Substitutions in a nanobody directed at a streptococcal acyltransferase

An arginine on one of the target's helices, met by several polar binder side chains, was the most distinctive residue of the site. The target was a Streptococcus protein annotated as "sortase and related acyltransferase", and the binder was a 117-residue nanobody. All structures and binding outcomes were computed, not measured.

Target sequence: MDEFASRIEKTLEKFPYLVAVEEGAFVGYAYASTYYARAAYDWTVELSVYIQQEARGKGIGTLLYNALERELTARGFKNFLACIALPNPASIALHEKRGYEQVAHFKKVGYKFDTWHDIVWLQKSLVGKQNED

Starting binder sequence: QVQLVESGGGLVQSGDSLRLSCTASGRISSFDFVGWYRQAPGKRRELVADIPGDGLKIYADSVKGRFTISRDNTKDTVYLQMNSLKPEDTAVYYCNAVILALESDYWGKGTQVTVSS

Structure prediction before any mutation:
Amino acid sequence: MDEFASRIEKTLEKFPYLVAVEEGAFVGYAYASTYYARAAYDWTVELSVYIQQEARGKGIGTLLYNALERELTARGFKNFLACIALPNPASIALHEKRGYEQVAHFKKVGYKFDTWHDIVWLQKSLVGKQNED
Amino acid sequence: QVQLVESGGGLVQSGDSLRLSCTASGRISSFDFVGWYRQAPGKRRELVADIPGDGLKIYADSVKGRFTISRDNTKDTVYLQMNSLKPEDTAVYYCNAVILALESDYWGKGTQVTVSS
Repeated sequence: MDEFASRIEKTLEKFPYLVAVEEGAFVGYAYASTYYARAAYDWTVELSVYIQQEARGKGIGTLLYNALERELTARGFKNFLACIALPNPASIALHEKRGYEQVAHFKKVGYKFDTWHDIVWLQKSLVGKQNED
Repeated sequence: QVQLVESGGGLVQSGDSLRLSCTASGRISSFDFVGWYRQAPGKRRELVADIPGDGLKIYADSVKGRFTISRDNTKDTVYLQMNSLKPEDTAVYYCNAVILALESDYWGKGTQVTVSS
């Protein structure tokens, strides 16, 4: 009984949504959202990051993800997923440097700007880890 | 062991401003993150603002444009300027400092901010 009510309360809680500001100007954001709205996936979230083109290469994505992942870990989430439309070498590099690994490549599943696009899924899993590197 | 001491909380009215201070017993520049969290009754503690060491500032979207985090490394102090306060900002505000390599979190005891309508 109480387990179902607790899950509803956790689902209704806001996910972290973080905004980066440099010299008073917006330079990027990062946030988490539901991966899939069934109870079996309550500990899995999708992460999204955006850095303004002019602000890239300054480590802002790393700092945003440091803050976001720390908050998600503290909330008990165990799987962090990123869905990246190709090509996007900067986003892939950011996630790989943080220990994400590619776990899926979907070919021509997105349609945008009159062109079919591949996506990749990258994953960082904390399942079964006990303060290991 | 680093100690963090918050001050500047209080009871104010909607639209008012407050400035919170957090003074560290050690060098604040030694931390990877220094910032502010808040926790309203019955809610999770949530990040409000964070200042990693390179002048970049990270804010929760709900406070962007109203709150400003800053720090003074010579005084080992972090500040949170809170403008245009709303009743939804009512919470205990906690100072937090993190050294990632040591997996060490340091927390203050918190300061109450109450915003009446």

Numbering is sequential along each chain, without an antibody scheme. Initially, binder Tyr37, Asn96 and Asp105 bonded to that arginine, target Arg70. Binder Lys57, Tyr59 and Asp61 paired backbone to backbone with a target strand at Val21, Val19 and Tyr17. Each candidate was made from, and compared with, the best design so far, called the parent.

Candidate 1. K57L replaced the CDR2 lysine paired with target Val21, and L100R a CDR3 leucine that grazed target Asn66. Judged against the parent, the pair conferred diminished predicted binding. No reliable pose emerged, and neither substitution could be singled out.

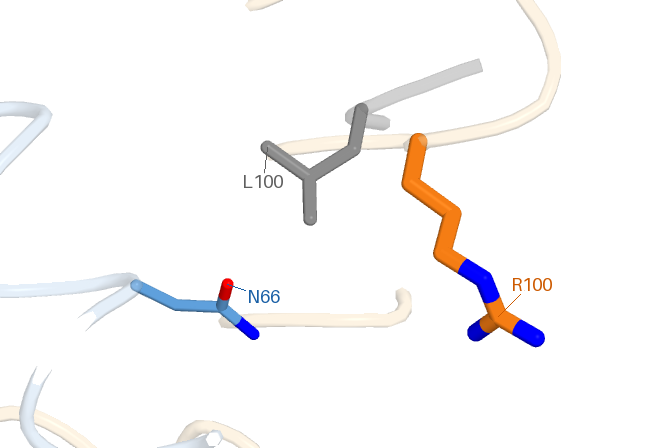
L100R overlaid on the parent's pose near target Asn66, with the old side chain gray, the new one orange and target residues blue. Here and below, any dashes link polar atoms that lie close in one sampled model; some don't hold up in repeat predictions, and the text doesn't count them.

Candidate 2. L100F placed an aromatic ring where the leucine had brushed target Asn66. Introducing it greatly decreased predicted affinity. The complex was not modelled with confidence, and so marginal an original contact did not explain the loss.

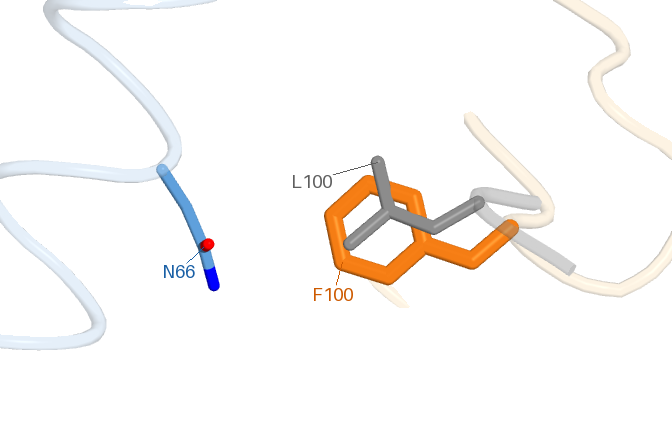
L100F overlaid on the parent's pose near target Asn66.

Candidate 3. F33L shrank the CDR1 residue resting on target Asn66, while P52I replaced the CDR2 proline against target Leu63. This variant was predicted to perform far worse than the parent and had no dependable pose. Losing the proline may have loosened CDR2, although its effect was not isolated.

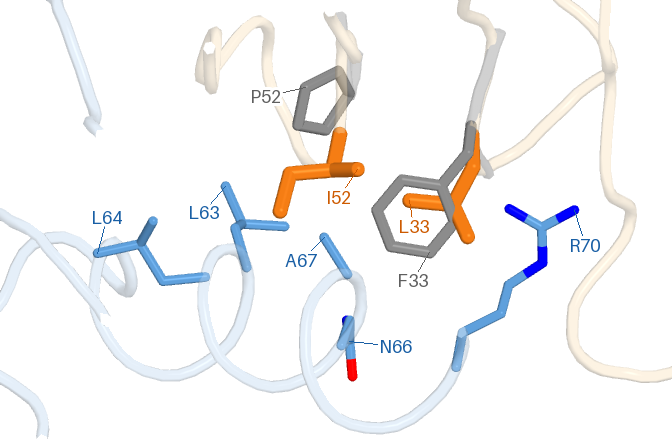
F33L and P52I overlaid on the parent's pose near target Leu63, Asn66 and Arg70.

Candidate 4. L100Y substituted tyrosine for the leucine at the edge of target Asn66. The predicted outcome was essentially no change in affinity, and the parent was kept. Tyr100 lay against Asn66. Its hydroxyl may suit this polar surface better than the bare ring of phenylalanine, but the closer contact brought no evident benefit.

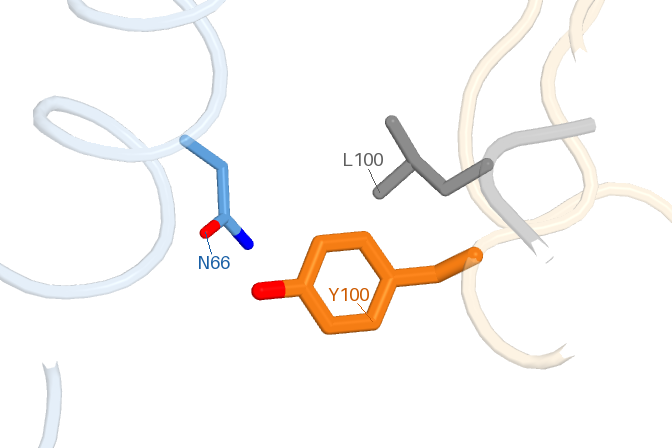
L100Y beside target Asn66.

Candidate 5. P52R put a long, charged residue in place of the proline on target Leu63, and I58V shortened the CDR2 isoleucine against target Leu18 and Leu64. By prediction, the pair was a large loss for binding. The pose was uncertain; either substitution could have weakened packing on these leucines.

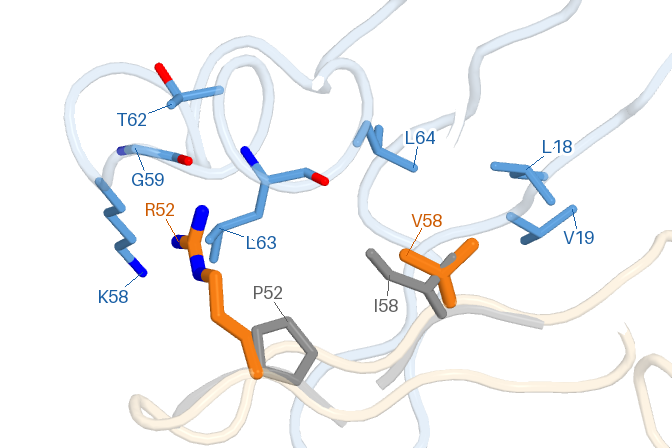
I58V and P52R overlaid on the parent's pose near target Leu18, Leu63 and Leu64.

Candidate 6. Y59E replaced the CDR2 tyrosine that bonded to the backbone of target Val19 and covered Val21; L100A trimmed the leucine near target Asn66. Together they conferred weaker predicted binding, with no trustworthy pose. Glutamate is a poor cover for valine, which may have contributed.

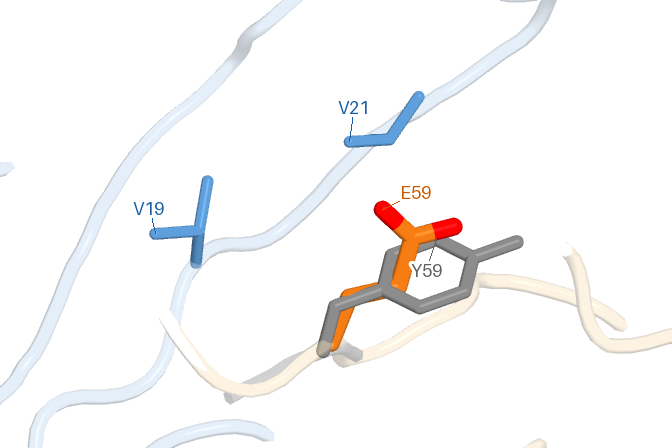
Y59E overlaid on the parent's pose near target Val19 and Val21.

Candidate 7. I58N made the residue against target Leu18 and Leu64 polar, and N96Y removed the CDR3 amide hydrogen-bonded to target Arg70. Introducing both decreased predicted affinity. The binder could not be placed reliably, and the loss might have arisen at either site.

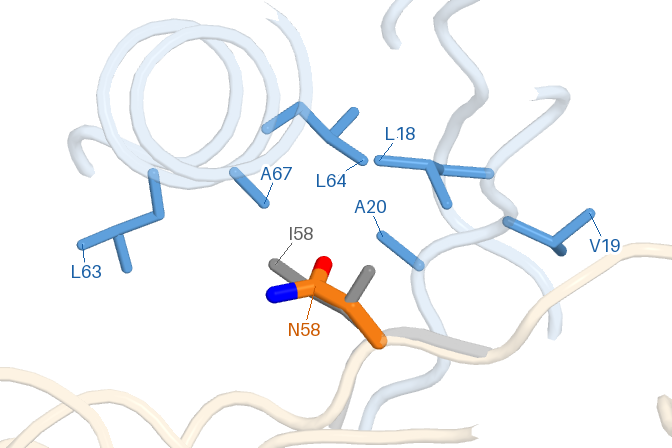
I58N overlaid on the parent's pose near target Leu18, Leu63 and Leu64.

Candidate 8. Y59W enlarged the ring that lay over target Val21, beside the backbone bond to Val19. The variant was predicted to perform worse than the parent. Its pose was unresolved, but the result suggested that an aromatic ring alone did not suffice here.

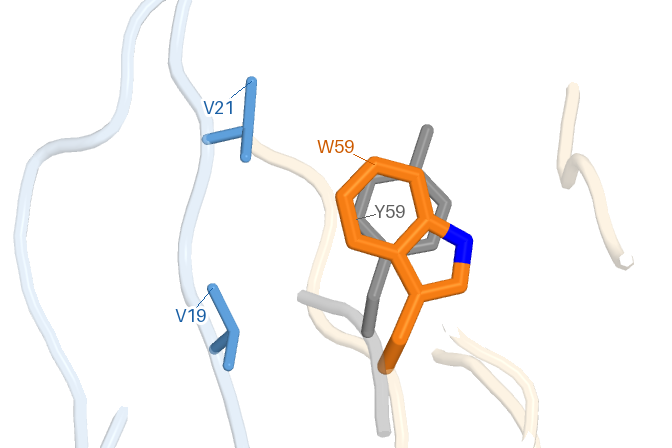
Y59W beside target Val19 and Val21.

Candidate 9. G55S added a small polar side chain to a CDR2 glycine that had scarcely reached target Val21. The predicted outcome was a large gain of affinity, and this candidate became the parent. Ser55 formed a hydrogen bond with target Glu22, in the strand already paired with the binder. A hydroxyl is a good donor to a carboxylate, and serine may also have steadied the loop.

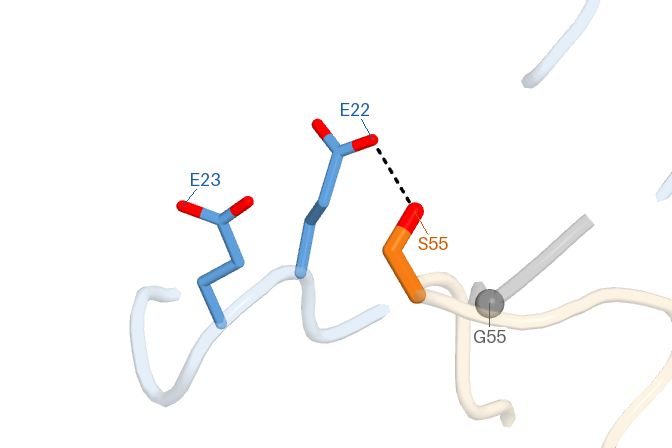
G55S beside target Glu22 and Glu23.

Candidate 10. P52R replaced the proline on target Leu63, and S55N exchanged the serine bonded to target Glu22 for a larger amide. In the model, this was a large loss for binding, without a credible pose. Every candidate lacking Pro52 had fared badly, though each carried another substitution.

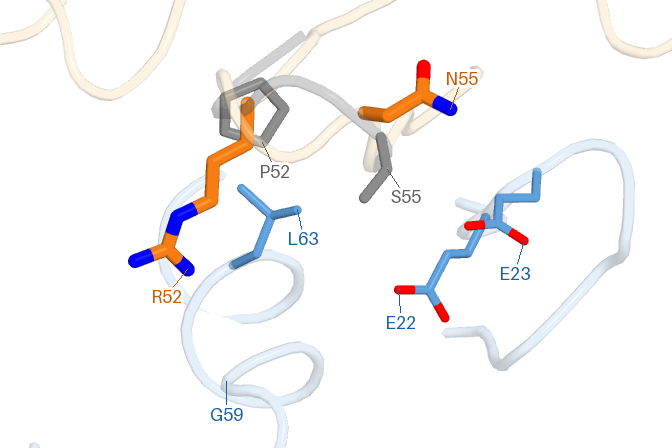
S55N and P52R near target Glu22, Glu23 and Leu63.

Candidate 11. Y59R exchanged the ring covering target Val21 for a flexible, charged chain. Judged against the parent, it conferred greatly diminished predicted binding. No firm pose was obtained. Arginine offers the same backbone groups to target Val19, so the tyrosine side chain itself probably mattered.

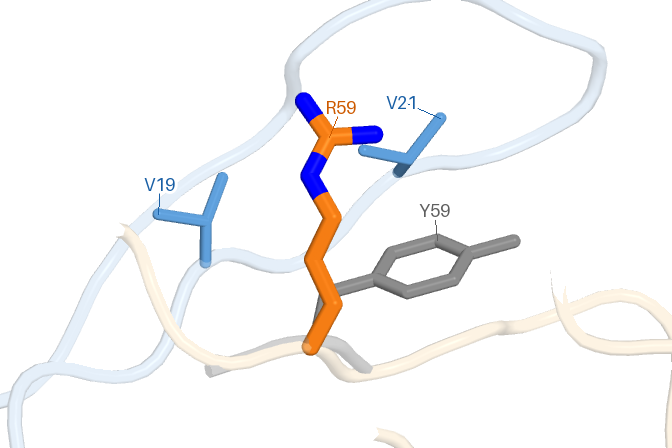
Y59R beside target Val19 and Val21.

Candidate 12. D50N neutralized a CDR2 aspartate at the fringe of target Arg70, and S55D made the partner of target Glu22 acidic. Introducing them sharply decreased predicted affinity and left the pose in doubt. Repulsion from target Glu22 and Glu23, or weaker attraction to Arg70, could have been responsible.

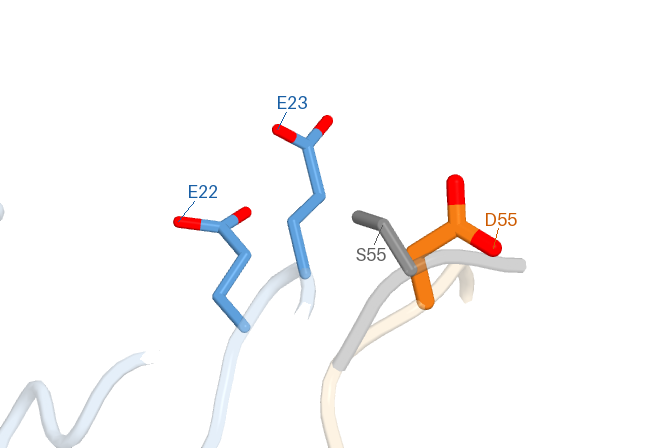
S55D overlaid on the parent's pose near target Glu22 and Glu23.

Candidate 13. I58L shifted the branch of the side chain now lodged among target Leu18, Leu63 and Leu64, while Y59R replaced the tyrosine over target Val21. The variant was predicted to perform far worse than the parent, with no convincing pose. Y59R alone had done likewise, so little was learned about I58L.

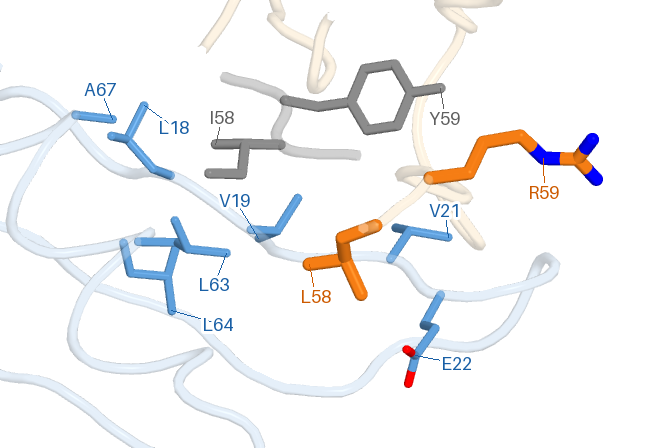
I58L and Y59R overlaid on the parent's pose near target Leu18, Val21, Leu63 and Leu64.

Candidate 14. F33V removed the ring resting on target Asn66, and K57R kept a positive charge at the position paired with target Val21. The predicted outcome was a large gain of affinity, and both were carried forward. Arg57 retained the backbone bond, Val33 made no persistent contact, and binder Tyr37 lost its hydrogen bond to target Arg70. These contacts did not explain the gain, nor show which substitution supplied it.

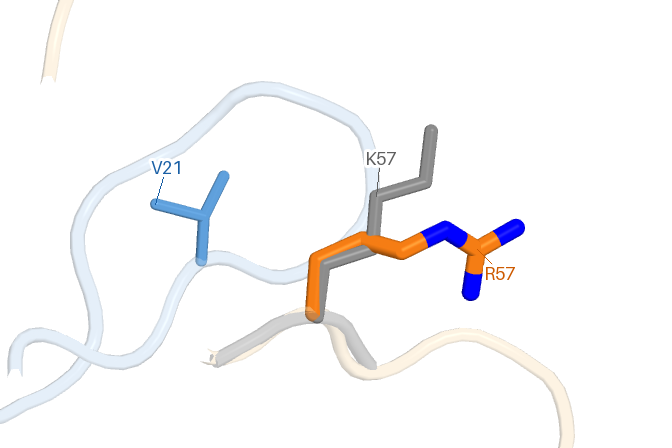
K57R beside target Val21.

Candidate 15. G53R added a long, basic side chain at a CDR2 glycine with no stable target contact; V98Q replaced a CDR3 valine that by now only skimmed target Arg70. By prediction, the pair was a gain for binding, and it became the parent. Arg53 formed a salt bridge with target Glu22, hydrogen-bonded to the backbone of target Lys58 and lay along Leu63, whereas Gln98 remained peripheral. Binder Ser55 gained a backbone bond with target Glu23, binder Leu56 reached Glu22, and the Tyr37 bond to Arg70 returned. Arginine, with a charged tip on a nonpolar stem, suited this mixed surface and was the likelier contributor, although it was not tested alone.

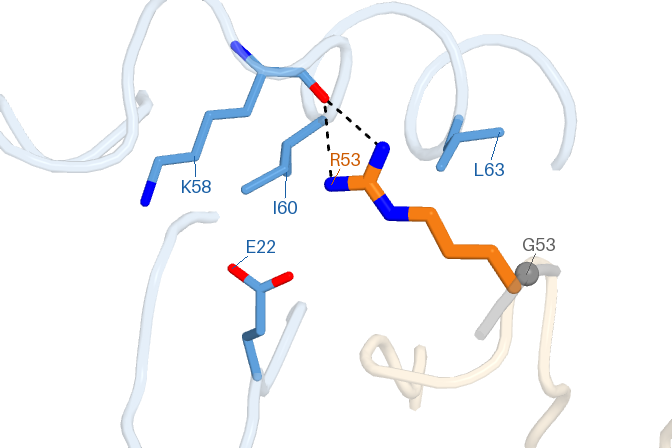
G53R among target Glu22, Lys58, Ile60 and Leu63.

Candidate 16. L56I altered the branching of the CDR2 leucine against target Glu22, Ile60 and Leu63, and Y59W enlarged the ring over target Val21. Relative to the parent, they conferred diminished predicted binding. Both new residues kept the old contacts, and binder Ile58 reached target Ala20. However, Arg53 lost its salt bridge to Glu22, and Ser55 its hydrogen bond and packing there. Y59W had been unfavorable alone and may have accounted for the decline.

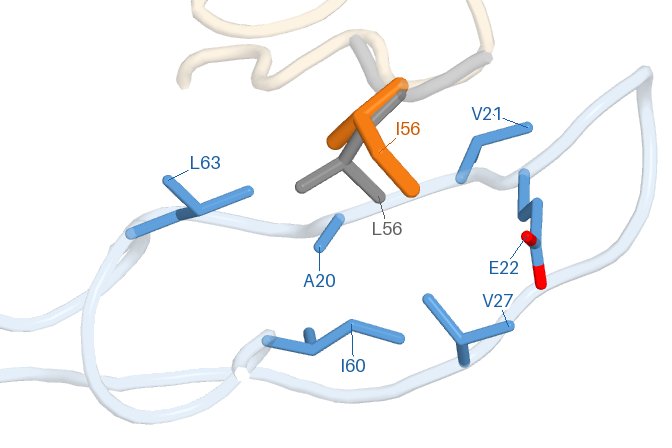
L56I among target Glu22, Ile60 and Leu63.

Candidate 17. L56F put a ring in place of the leucine against target Glu22, Ile60 and Leu63. Introducing it left predicted affinity about unchanged, and it was not adopted. Phe56 kept those contacts and reached target Lys58, while binder Ser55 settled against target Glu23. The Arg53 and Ser55 contacts with Glu22 were lost, so added packing may have offset the missing polar bonds.

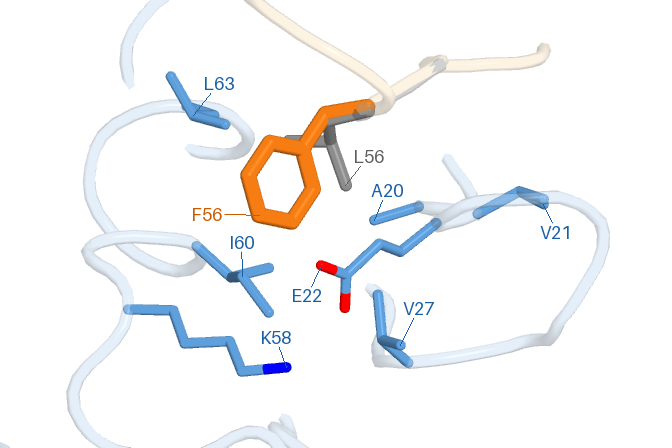
L56F among target Glu22, Lys58, Ile60 and Leu63.

Candidate 18. Y59G removed the entire side chain over target Val21, at the position paired with Val19. This variant was predicted to perform far worse than the parent and yielded no reliable pose. Glycine presumably both uncovered the valine and made the paired backbone more flexible.

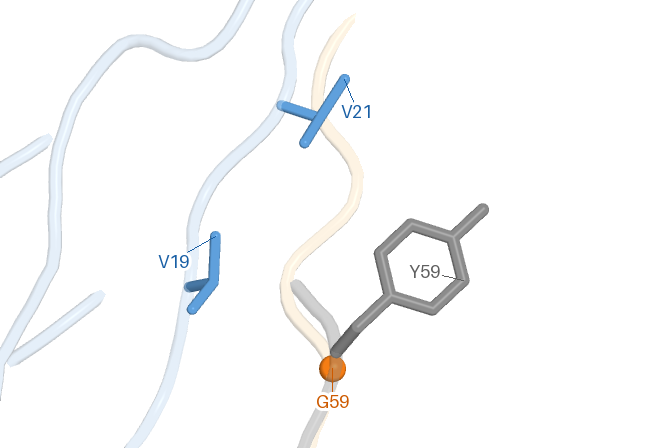
Y59G beside target Val19 and Val21.

The best design was candidate 15, which carried F33V, G53R, G55S, K57R and V98Q. Its interface was modelled with confidence, and its predicted binding was far better than that of the starting nanobody.

Final binder sequence: QVQLVESGGGLVQSGDSLRLSCTASGRISSFDVVGWYRQAPGKRRELVADIPRDSLRIYADSVKGRFTISRDNTKDTVYLQMNSLKPEDTAVYYCNAQILALESDYWGKGTQVTVSS

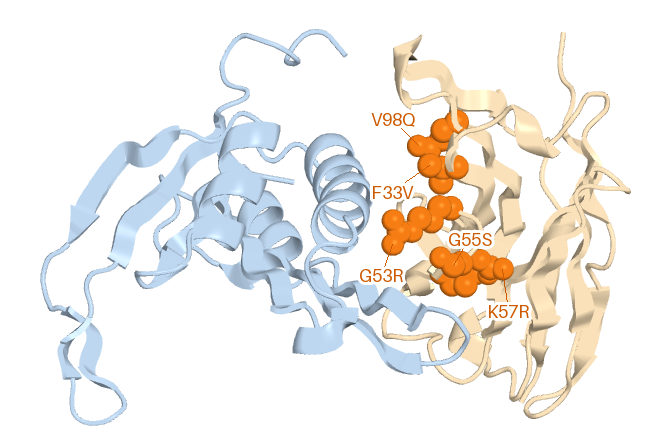
The final complex, with the target pale blue, the binder pale orange and side chains differing from the start as orange spheres.

Overall, the predictions favored an interface built around CDR2. Binder Arg57, Tyr59 and Asp61 paired with the backbone of target Val21, Val19 and Tyr17, and tyrosine was preferred to every replacement tried at position 59. Nonpolar binder Pro52, Leu56 and Ile58 covered target Leu18, Ile60, Leu63 and Leu64, with phenylalanine also tolerated at 56. Target Glu22 was best met by a small hydrogen-bond donor at 55 and, less certainly, arginine at 53. Target Arg70 kept polar and acidic partners in binder Tyr37 and Asp105, whereas a ring at binder position 33, against target Asn66, appeared dispensable.

The predictions disfavored replacing Tyr59 and placing phenylalanine at 100. On the weaker evidence of paired substitutions, they also argued against altering Pro52 or Ile58, or putting asparagine or aspartate at 55.